# Tuning a minibinder against L-dopachrome isomerase

The surface covered by this binder was a mostly helical patch of L-dopachrome isomerase from Zetaproteobacteria, formed by two stretches that lie far apart in sequence. Nothing here was measured: every structure was predicted, and every effect on binding was inferred from those models.

Target sequence, possibly one domain of the enzyme: MPYLHIHTNVKIENHPDFLARCSHLAAVALEKPESYVMVELSDNCSMVFAGSDLPLVFVELKSIGISPADTSHVSNKFSKMIHKLLGVDMSRIYIEFESPERDMFGWKGGTF

Starting binder, 72 residues in four helices: MSERERRLRDLMEDFYRALKVYRERGAALAQQYLEDVSDDEEFIRFFKEATASAGGDVDEIAALFEEWLREQ

Structure prediction before any mutation:
Amino acid sequence: MPYLHIHTNVKIENHPDFLARCSHLAAVALEKPESYVMVELSDNCSMVFAGSDLPLVFVELKSIGISPADTSHVSNKFSKMIHKLLGVDMSRIYIEFESPERDMFGWKGGTF
Amino acid sequence: MSERERRLRDLMEDFYRALKVYRERGAALAQQYLEDVSDDEEFIRFFKEATASAGGDVDEIAALFEEWLREQ
């Protein structure tokens, strides 16, 4: 159900470890079973923000039913983890949240 | 809301989420969650010590947290 796509210009050396940490954090922060969490990583990308290629991260997070009360908390926890693991300045970490409509989110040959 | 009230609310939220992870997944994943998301090193140390000694007793850990929080 939750889907995360992390984009960064940082080169991440241990992909399995980073993906596992993202998956676990998403499950805990969203209060969803980790069995429903999907994480995609695009690292070492060519990226600029504010005219600079200093380290940066853009995250897309899709989760049915996520609300503004949840997004502030999730943003805080993900930004802290990303800052700790990758050394990216908090001001260069952006997260876009989306709550798909259930009928627009397919799974197992049907919709939710 | 004051800075102290905000800090206490954040500690409580982090604690009870980590405690749920402890109950469902064990001490290692609960400790890793806090290490990844908390800036409070004394709190992380407290949680590691409490979860190492409690033998799975979630109520004991919660009681220890309440005592620890009063000492803050």
């Amino acid at each position: 159900m939750p889907y995360l796509h992390i984009h960064t210009n940082v080169k991440i050396e241990n992909h399995p470890d980073f993906l596992a940490r993202c998956s676990h954090l998403a499950a805990v922060a969203l209060e969803k079973p980790e069995s429903y969490v999907m994480v995609e990583l695009s690292d070492n990308c060519s990226m600029v923000f504010a005219g600079s290629d200093l380290p940066l991260v853009f995250v897309e997070l899709k989760s049915i039913g996520i609300s503004p009360a949840d997004t502030s908390h999730v943003s805080n926890k993900f930004s802290k983890m990303i800052h700790k693991l990758l050394g990216v300045d908090m001001s260069r970490i952006y997260i876009e949240f989306e709550s798909p409509e259930r009928d627009m989110f397919g799974w197992k040959g049907g919709t939710f | 809301m004051s800075e102290r009230e905000r800090r206490l609310r954040d500690l409580m939220e982090d604690f009870y989420r980590a405690l749920k992870v402890y109950r469902e997944r064990g001490a290692a994943l609960a400790q890793q969650y806090l290490e990844d998301v908390s800036d409070d090193e004394e709190f992380i140390r407290f949680f590691k010590e409490a979860t190492a000694s409690a033998g799975g007793d979630v109520d004991e850990i919660a009681a220890l947290f309440e005592e620890w929080l009063r000492e803050q």

Each variant was compared with the working design, the best one up to that point. Initially this was the starting binder, which the models could not place reliably on the target. Mutations always refer to the binder.

## 1. Leu29→His/Ser38→His

Histidines replaced Leu29 in helix 2 and Ser38 in the following loop, neither of which had a known partner. The calculation disfavored the pair. The binder's position remained uncertain, so contacts offered no explanation.

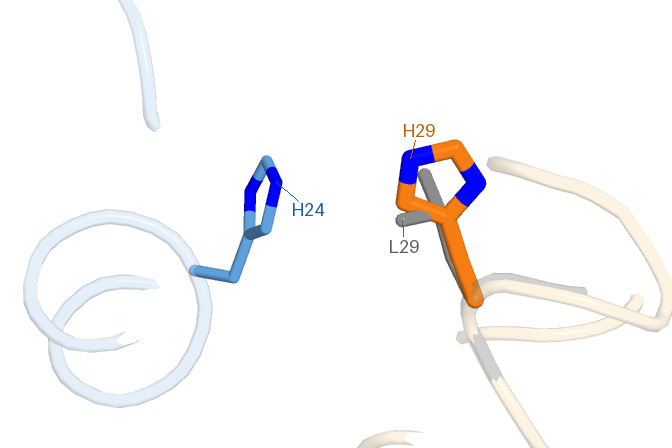
Leu29→His near the target's His24, with the old side chain in gray, the new one in orange and target residues in blue. Each close-up shows one of several predicted models, with close polar atoms joined by dashes; the text follows the consensus of the predictions, so the two can differ.

## 2. Arg17→Asn/Arg25→Tyr

Two helix 1 arginines, with no established contacts, gave way to uncharged residues. This was predicted to be deleterious. No dependable complex emerged to show whether the lost charges mattered.

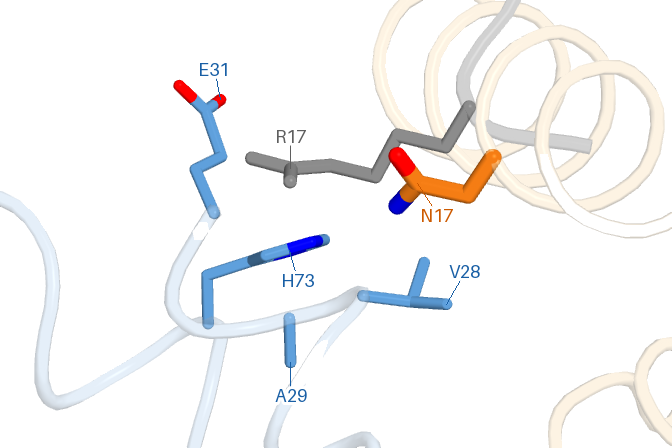
Arg17→Asn with the target's Val28, Ala29, Glu31 and His73.

## 3. Tyr33→Arg/Val37→Arg

Tyr33 and Val37, a turn apart on helix 2 and without assignable partners, both became arginine. Binding was predicted to weaken. Docking stayed unresolved, though charging two hydrophobic positions may have removed useful packing surface.

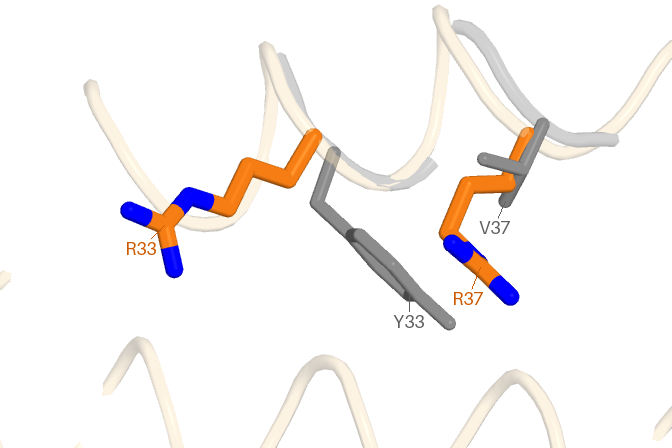
Tyr33→Arg/Val37→Arg, with the old binder laid onto the new pose and no target residue close enough to draw.

## 4. Asp14→Glu/Asp39→Val

This variant lengthened an acid in helix 1 and removed one from the loop after helix 2. Neither had defined contacts. It was disfavored by the calculation, again without a trustworthy structure to say why.

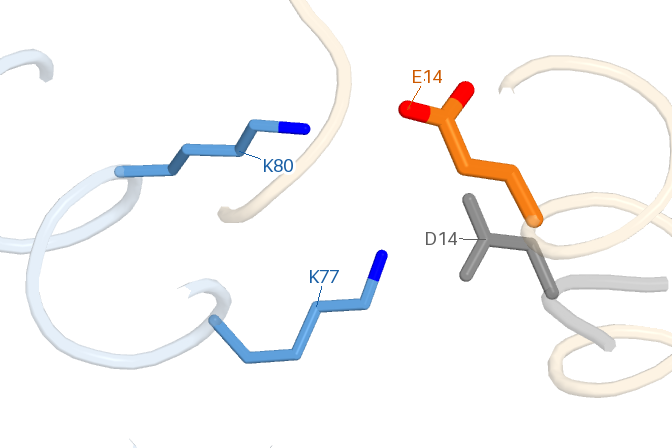
Asp14→Glu with the target's Lys77 and Lys80.

## 5. Gln32→Tyr/Val37→Asp

Helix 2 received an aromatic ring and a negative charge at positions with no known partners. The predicted effect was deleterious, and placement remained unclear. Both variants that charged position 37 had now lost ground, though each carried another mutation.

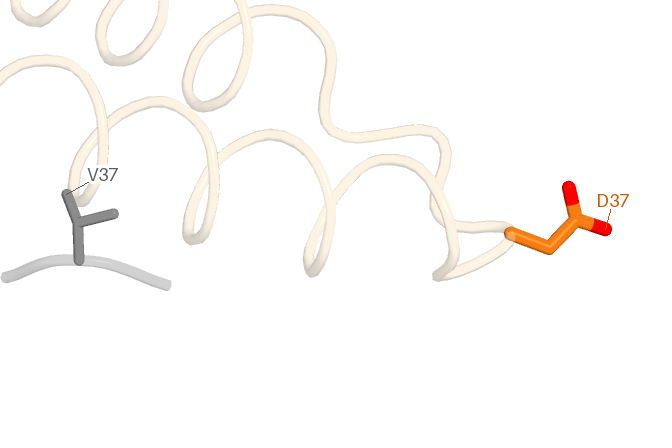
Val37→Asp, with the old binder laid onto the new pose and no target residue within drawing range.

## 6. Arg17→His/Val21→Gly

Two helix 1 side chains were shortened, neither with a reliable contact. The pair was predicted to weaken binding, and the binder still did not settle. Glycine tends to destabilize helices, but losing the arginine could equally have been responsible.

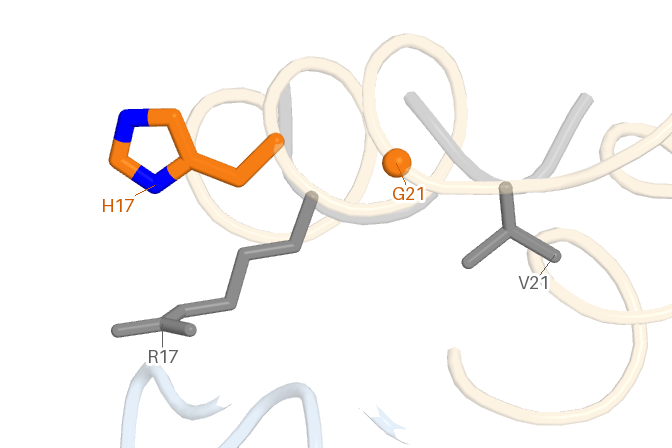
Arg17→His/Val21→Gly, with the old binder laid onto the new pose and no target residue near enough to show.

## 7. Glu71→Arg

The charge was reversed near the end of helix 4, where Glu71 had no identified partner. The mutation was predicted to be neutral and left the binding mode undefined.

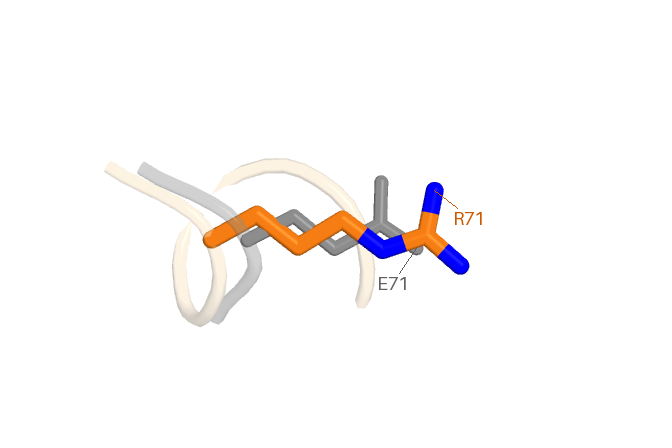
Glu71→Arg, with no target residue close enough to draw.

## 8. Val58→Glu/Leu69→Ile

Two hydrophobic residues of helix 4, also without known contacts, were replaced. Predicted binding hardly changed. No credible complex appeared, and the starting binder remained the working design.

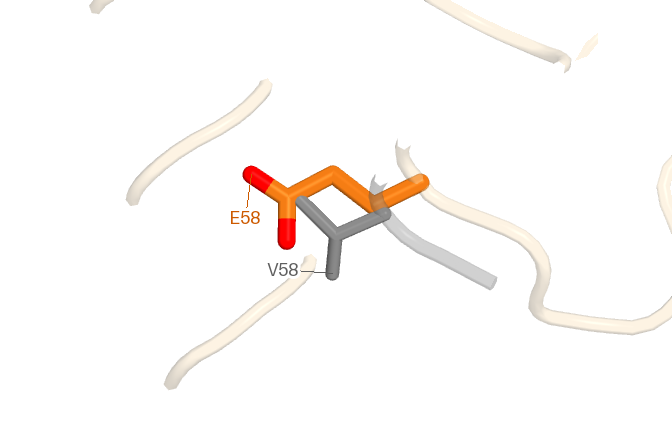
Val58→Glu, with no target residue within drawing range.

## 9. Leu29→Tyr/Tyr33→Ala

These mutations effectively moved a tyrosine one turn back along helix 2, between positions with no established contacts. The calculation disfavored the move, and the models were too uncertain to reveal a cause.

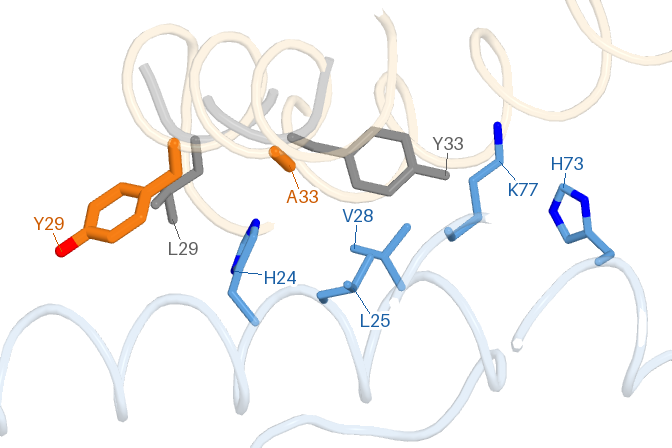
Leu29→Tyr/Tyr33→Ala with the target's His24, Leu25, Val28, His73 and Lys77.

## 10. Val21→Ala

Val21 in helix 1, which had no assignable partner, was trimmed to a methyl group. This was predicted to be beneficial, and the variant became the working design.

The binder now adopted a well-defined position, with Ala21 resting against the target's Val28. Alanine probably allowed a closer approach than branched valine, and it also suits helices better. Glycine, tried alongside Arg17→His, would have offered neither the methyl contact nor the helical preference.

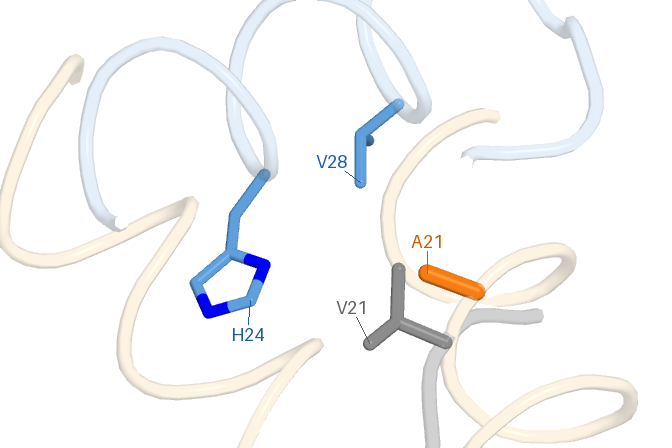
Val21→Ala with the target's His24 and Val28.

## 11. Glu13→Leu/Arg17→Gln/Gln32→Met

In helix 1, Glu13 and Arg17 both touched and hydrogen-bonded to the target's His73. Arg17 also lay against the target's Ala29 and Glu31, hydrogen-bonding to the Ala29 backbone. Gln32 in helix 2 only grazed the target's Arg21 and His24.

Replacing all three was predicted to weaken binding severely, and the defined placement disappeared. Losing arginine's reach and hydrogen bonds was a plausible cause, consistent with the earlier Asn17 and His17 variants, though none isolated that position.

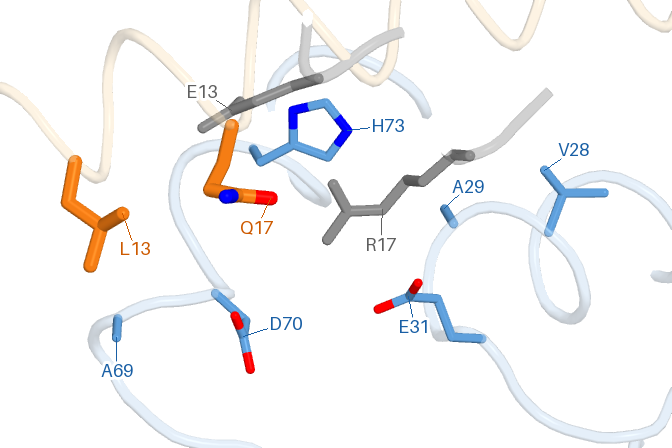
Glu13→Leu/Arg17→Gln laid onto the earlier design's pose, with target residues including Ala29, Glu31, Asp70 and His73.

## 12. Lys20→Glu/Tyr33→Lys

Lys20 in helix 1 brushed the target's Glu31, while Tyr33 in helix 2 covered the target's Leu25, Val28 and Ala29. The double mutation was strongly disfavored by the calculation, and the binder no longer docked reliably.

Lysine was probably a poor substitute for a ring on that hydrophobic patch, as arginine and alanine may have been earlier. Glu20 could also have been repelled by the target's Glu31.

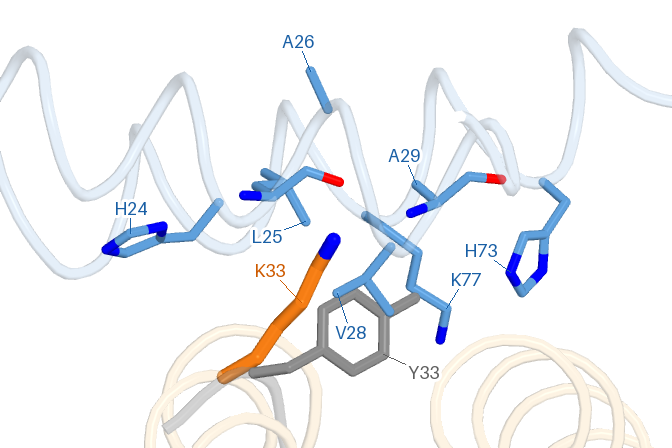
Tyr33→Lys laid onto the earlier design's pose, with target residues including Leu25, Val28 and Ala29.

## 13. Arg6→Glu/Glu13→Phe/Val58→Leu

Of these residues, only Glu13 had a steady partner, the target's His73, which it touched and hydrogen-bonded to. The combination was predicted to strengthen binding, and all three mutations were carried forward.

Phe13 lay against the target's His73 and Lys77, while Glu6 and Leu58 made no lasting contacts. Nearby, the binder's Asp14, Arg17 and Val37 gained packing against the target's Lys77, Val28 and Leu25, respectively, and Arg17 stopped packing against His73. A flat ring can suit both histidine and lysine's hydrocarbon stem, so Phe13 was a likely contributor, although it was never tested alone.

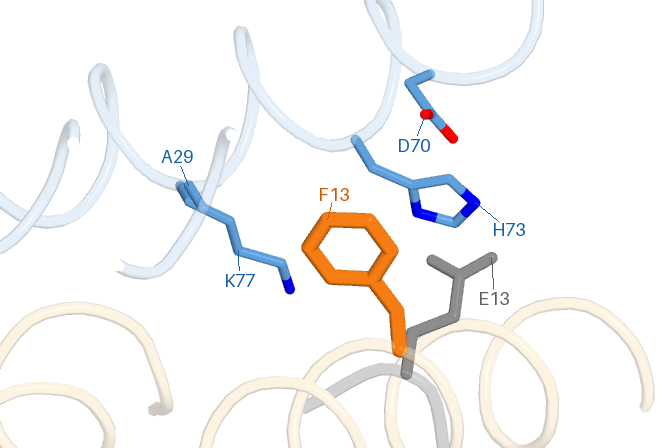
Glu13→Phe with the target's Ala29, Asp70, His73 and Lys77.

## 14. Phe13→Tyr/Glu35→Leu/Glu66→Leu

Phe13 rested on the target's His73 and Lys77, and Glu35 in helix 2 hydrogen-bonded through its backbone to the target's Lys84. Glu66 in helix 4 had no steady partner. Together, the replacements were predicted to be deleterious.

Tyr13 and Leu35 kept those contacts, but the binder's Asp14 and Arg17 lost their packing on the target's Lys77 and Val28. The added hydroxyl may have nudged helix 1, or removing two acids may have reduced attraction to the target's lysines.

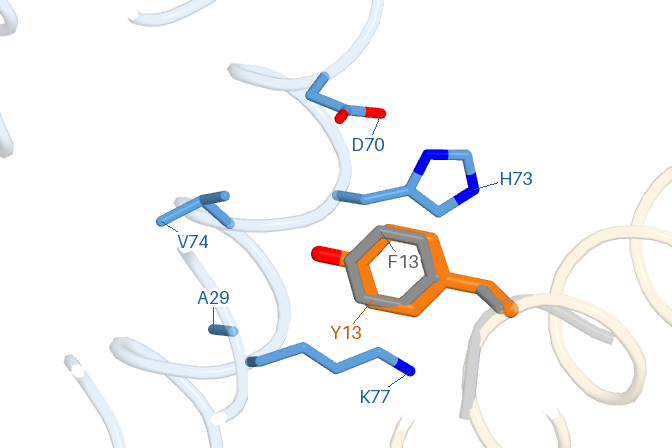
Phe13→Tyr with target residues including Asp70, His73, Val74 and Lys77.

## 15. Leu11→Tyr/Glu42→Gly

Neither Leu11 in helix 1 nor Glu42 in helix 3 consistently touched the target. The calculation favored the pair, which joined the working design. The new residues made no steady contacts either, so the interface did not explain the gain.

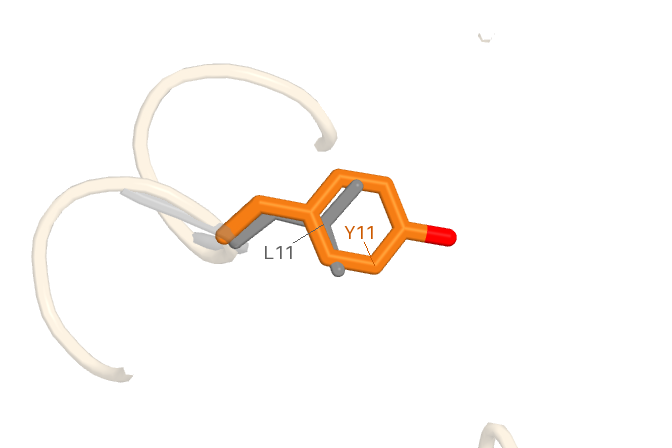
Leu11→Tyr, with no target residue near enough to show.

## 16. Leu29→Ile/Asp36→Asn/Asp39→Gln

In helix 2, Leu29 leaned on the target's His24, and Asp36 touched the target's Met81 and formed a salt bridge with its Arg21. Asp39 in the loop paired with the target's Lys84.

Predicted binding weakened sharply, and the models lost their consistent docking. Amides can hydrogen-bond but cannot form salt bridges, so neutralizing the acids was a likely cause. Isoleucine's different branching may also have hurt.

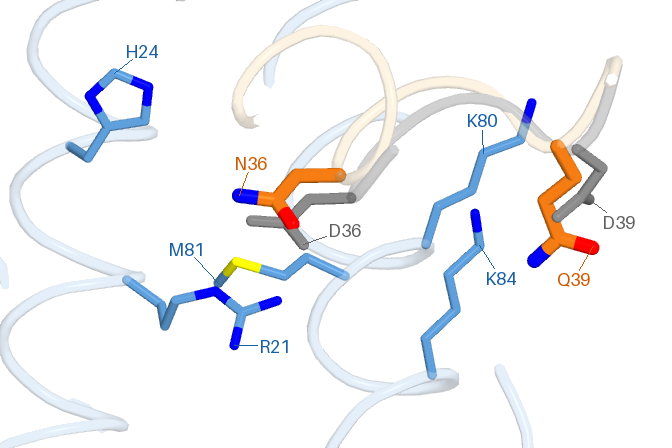
Asp36→Asn/Asp39→Gln laid onto the earlier design's pose, with target residues including Arg21, Lys80, Met81 and Lys84.

## 17. Arg9→Glu/Ser38→Gln

Arg9 in helix 1 skimmed the target's His73, and the backbone of Ser38 in the loop hydrogen-bonded to the target's Lys84. These mutations were predicted to be beneficial and were both kept.

The new residues preserved those contacts, while the binder's Asp39 gained a salt bridge to the target's Lys80. Gln38 may have adjusted the loop, or Glu9 may have better suited the lysine-rich helix opposite.

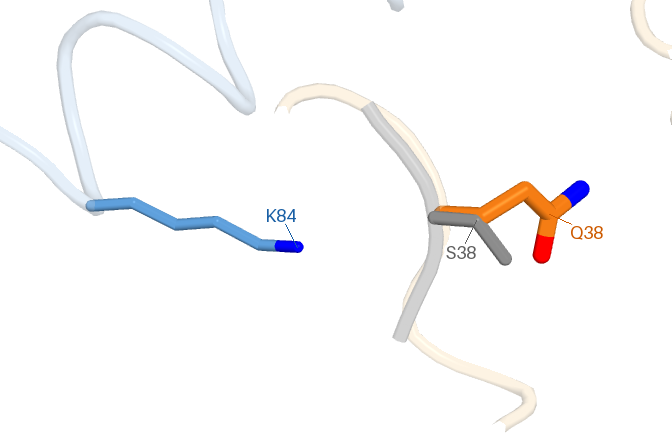
Ser38→Gln with the target's Lys84.

## What this target wants

Variant 17 was the best overall, with a confidently modelled interface and far better predicted binding than the start. It carried Arg6→Glu/Arg9→Glu/Leu11→Tyr/Glu13→Phe/Val21→Ala/Ser38→Gln/Glu42→Gly/Val58→Leu.

Final sequence: MSEREERLEDYMFDFYRALKAYRERGAALAQQYLEDVQDDEGFIRFFKEATASAGGDLDEIAALFEEWLREQ

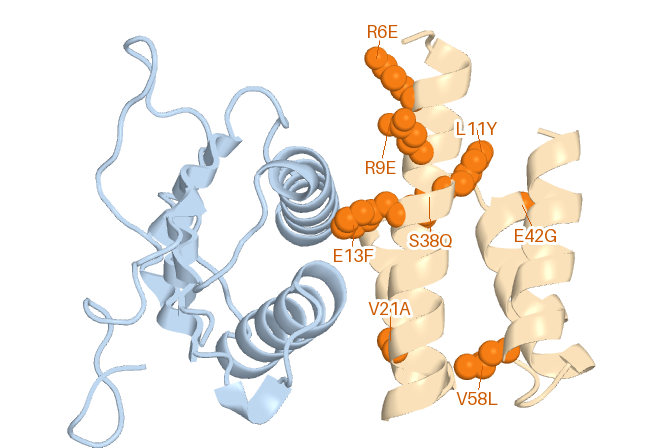
The final complex, with the target in pale blue, the binder in pale orange and side chains that differ from the start as orange spheres.

The predictions favored close hydrophobic packing around the target's Leu25, Val28 and Ala29. Binder position 21 did best with a small alanine, the only gain traced to a single mutation. Aromatic Tyr33 covered the patch, flanked by Leu29 and Val37, while Phe13 provided a ring for the target's His73 and Lys77.

Around this center, the models favored complementary charges. The binder's Asp10 and Asp14 paired with the target's Lys77, Asp36 with its Arg21, and Asp39 with its Lys80 and Lys84. The target's acids were met by long, basic side chains: the binder's Arg17 reached Glu31 and Asp70, and its Arg25 reached Glu34. Binder positions 35 and 38 held the target's Lys84 through their backbones.

Although the evidence came from combined mutations, the predictions argued against shortening Arg17, charging positions 33 or 37, replacing Tyr33 with alanine, and neutralizing Asp36 and Asp39.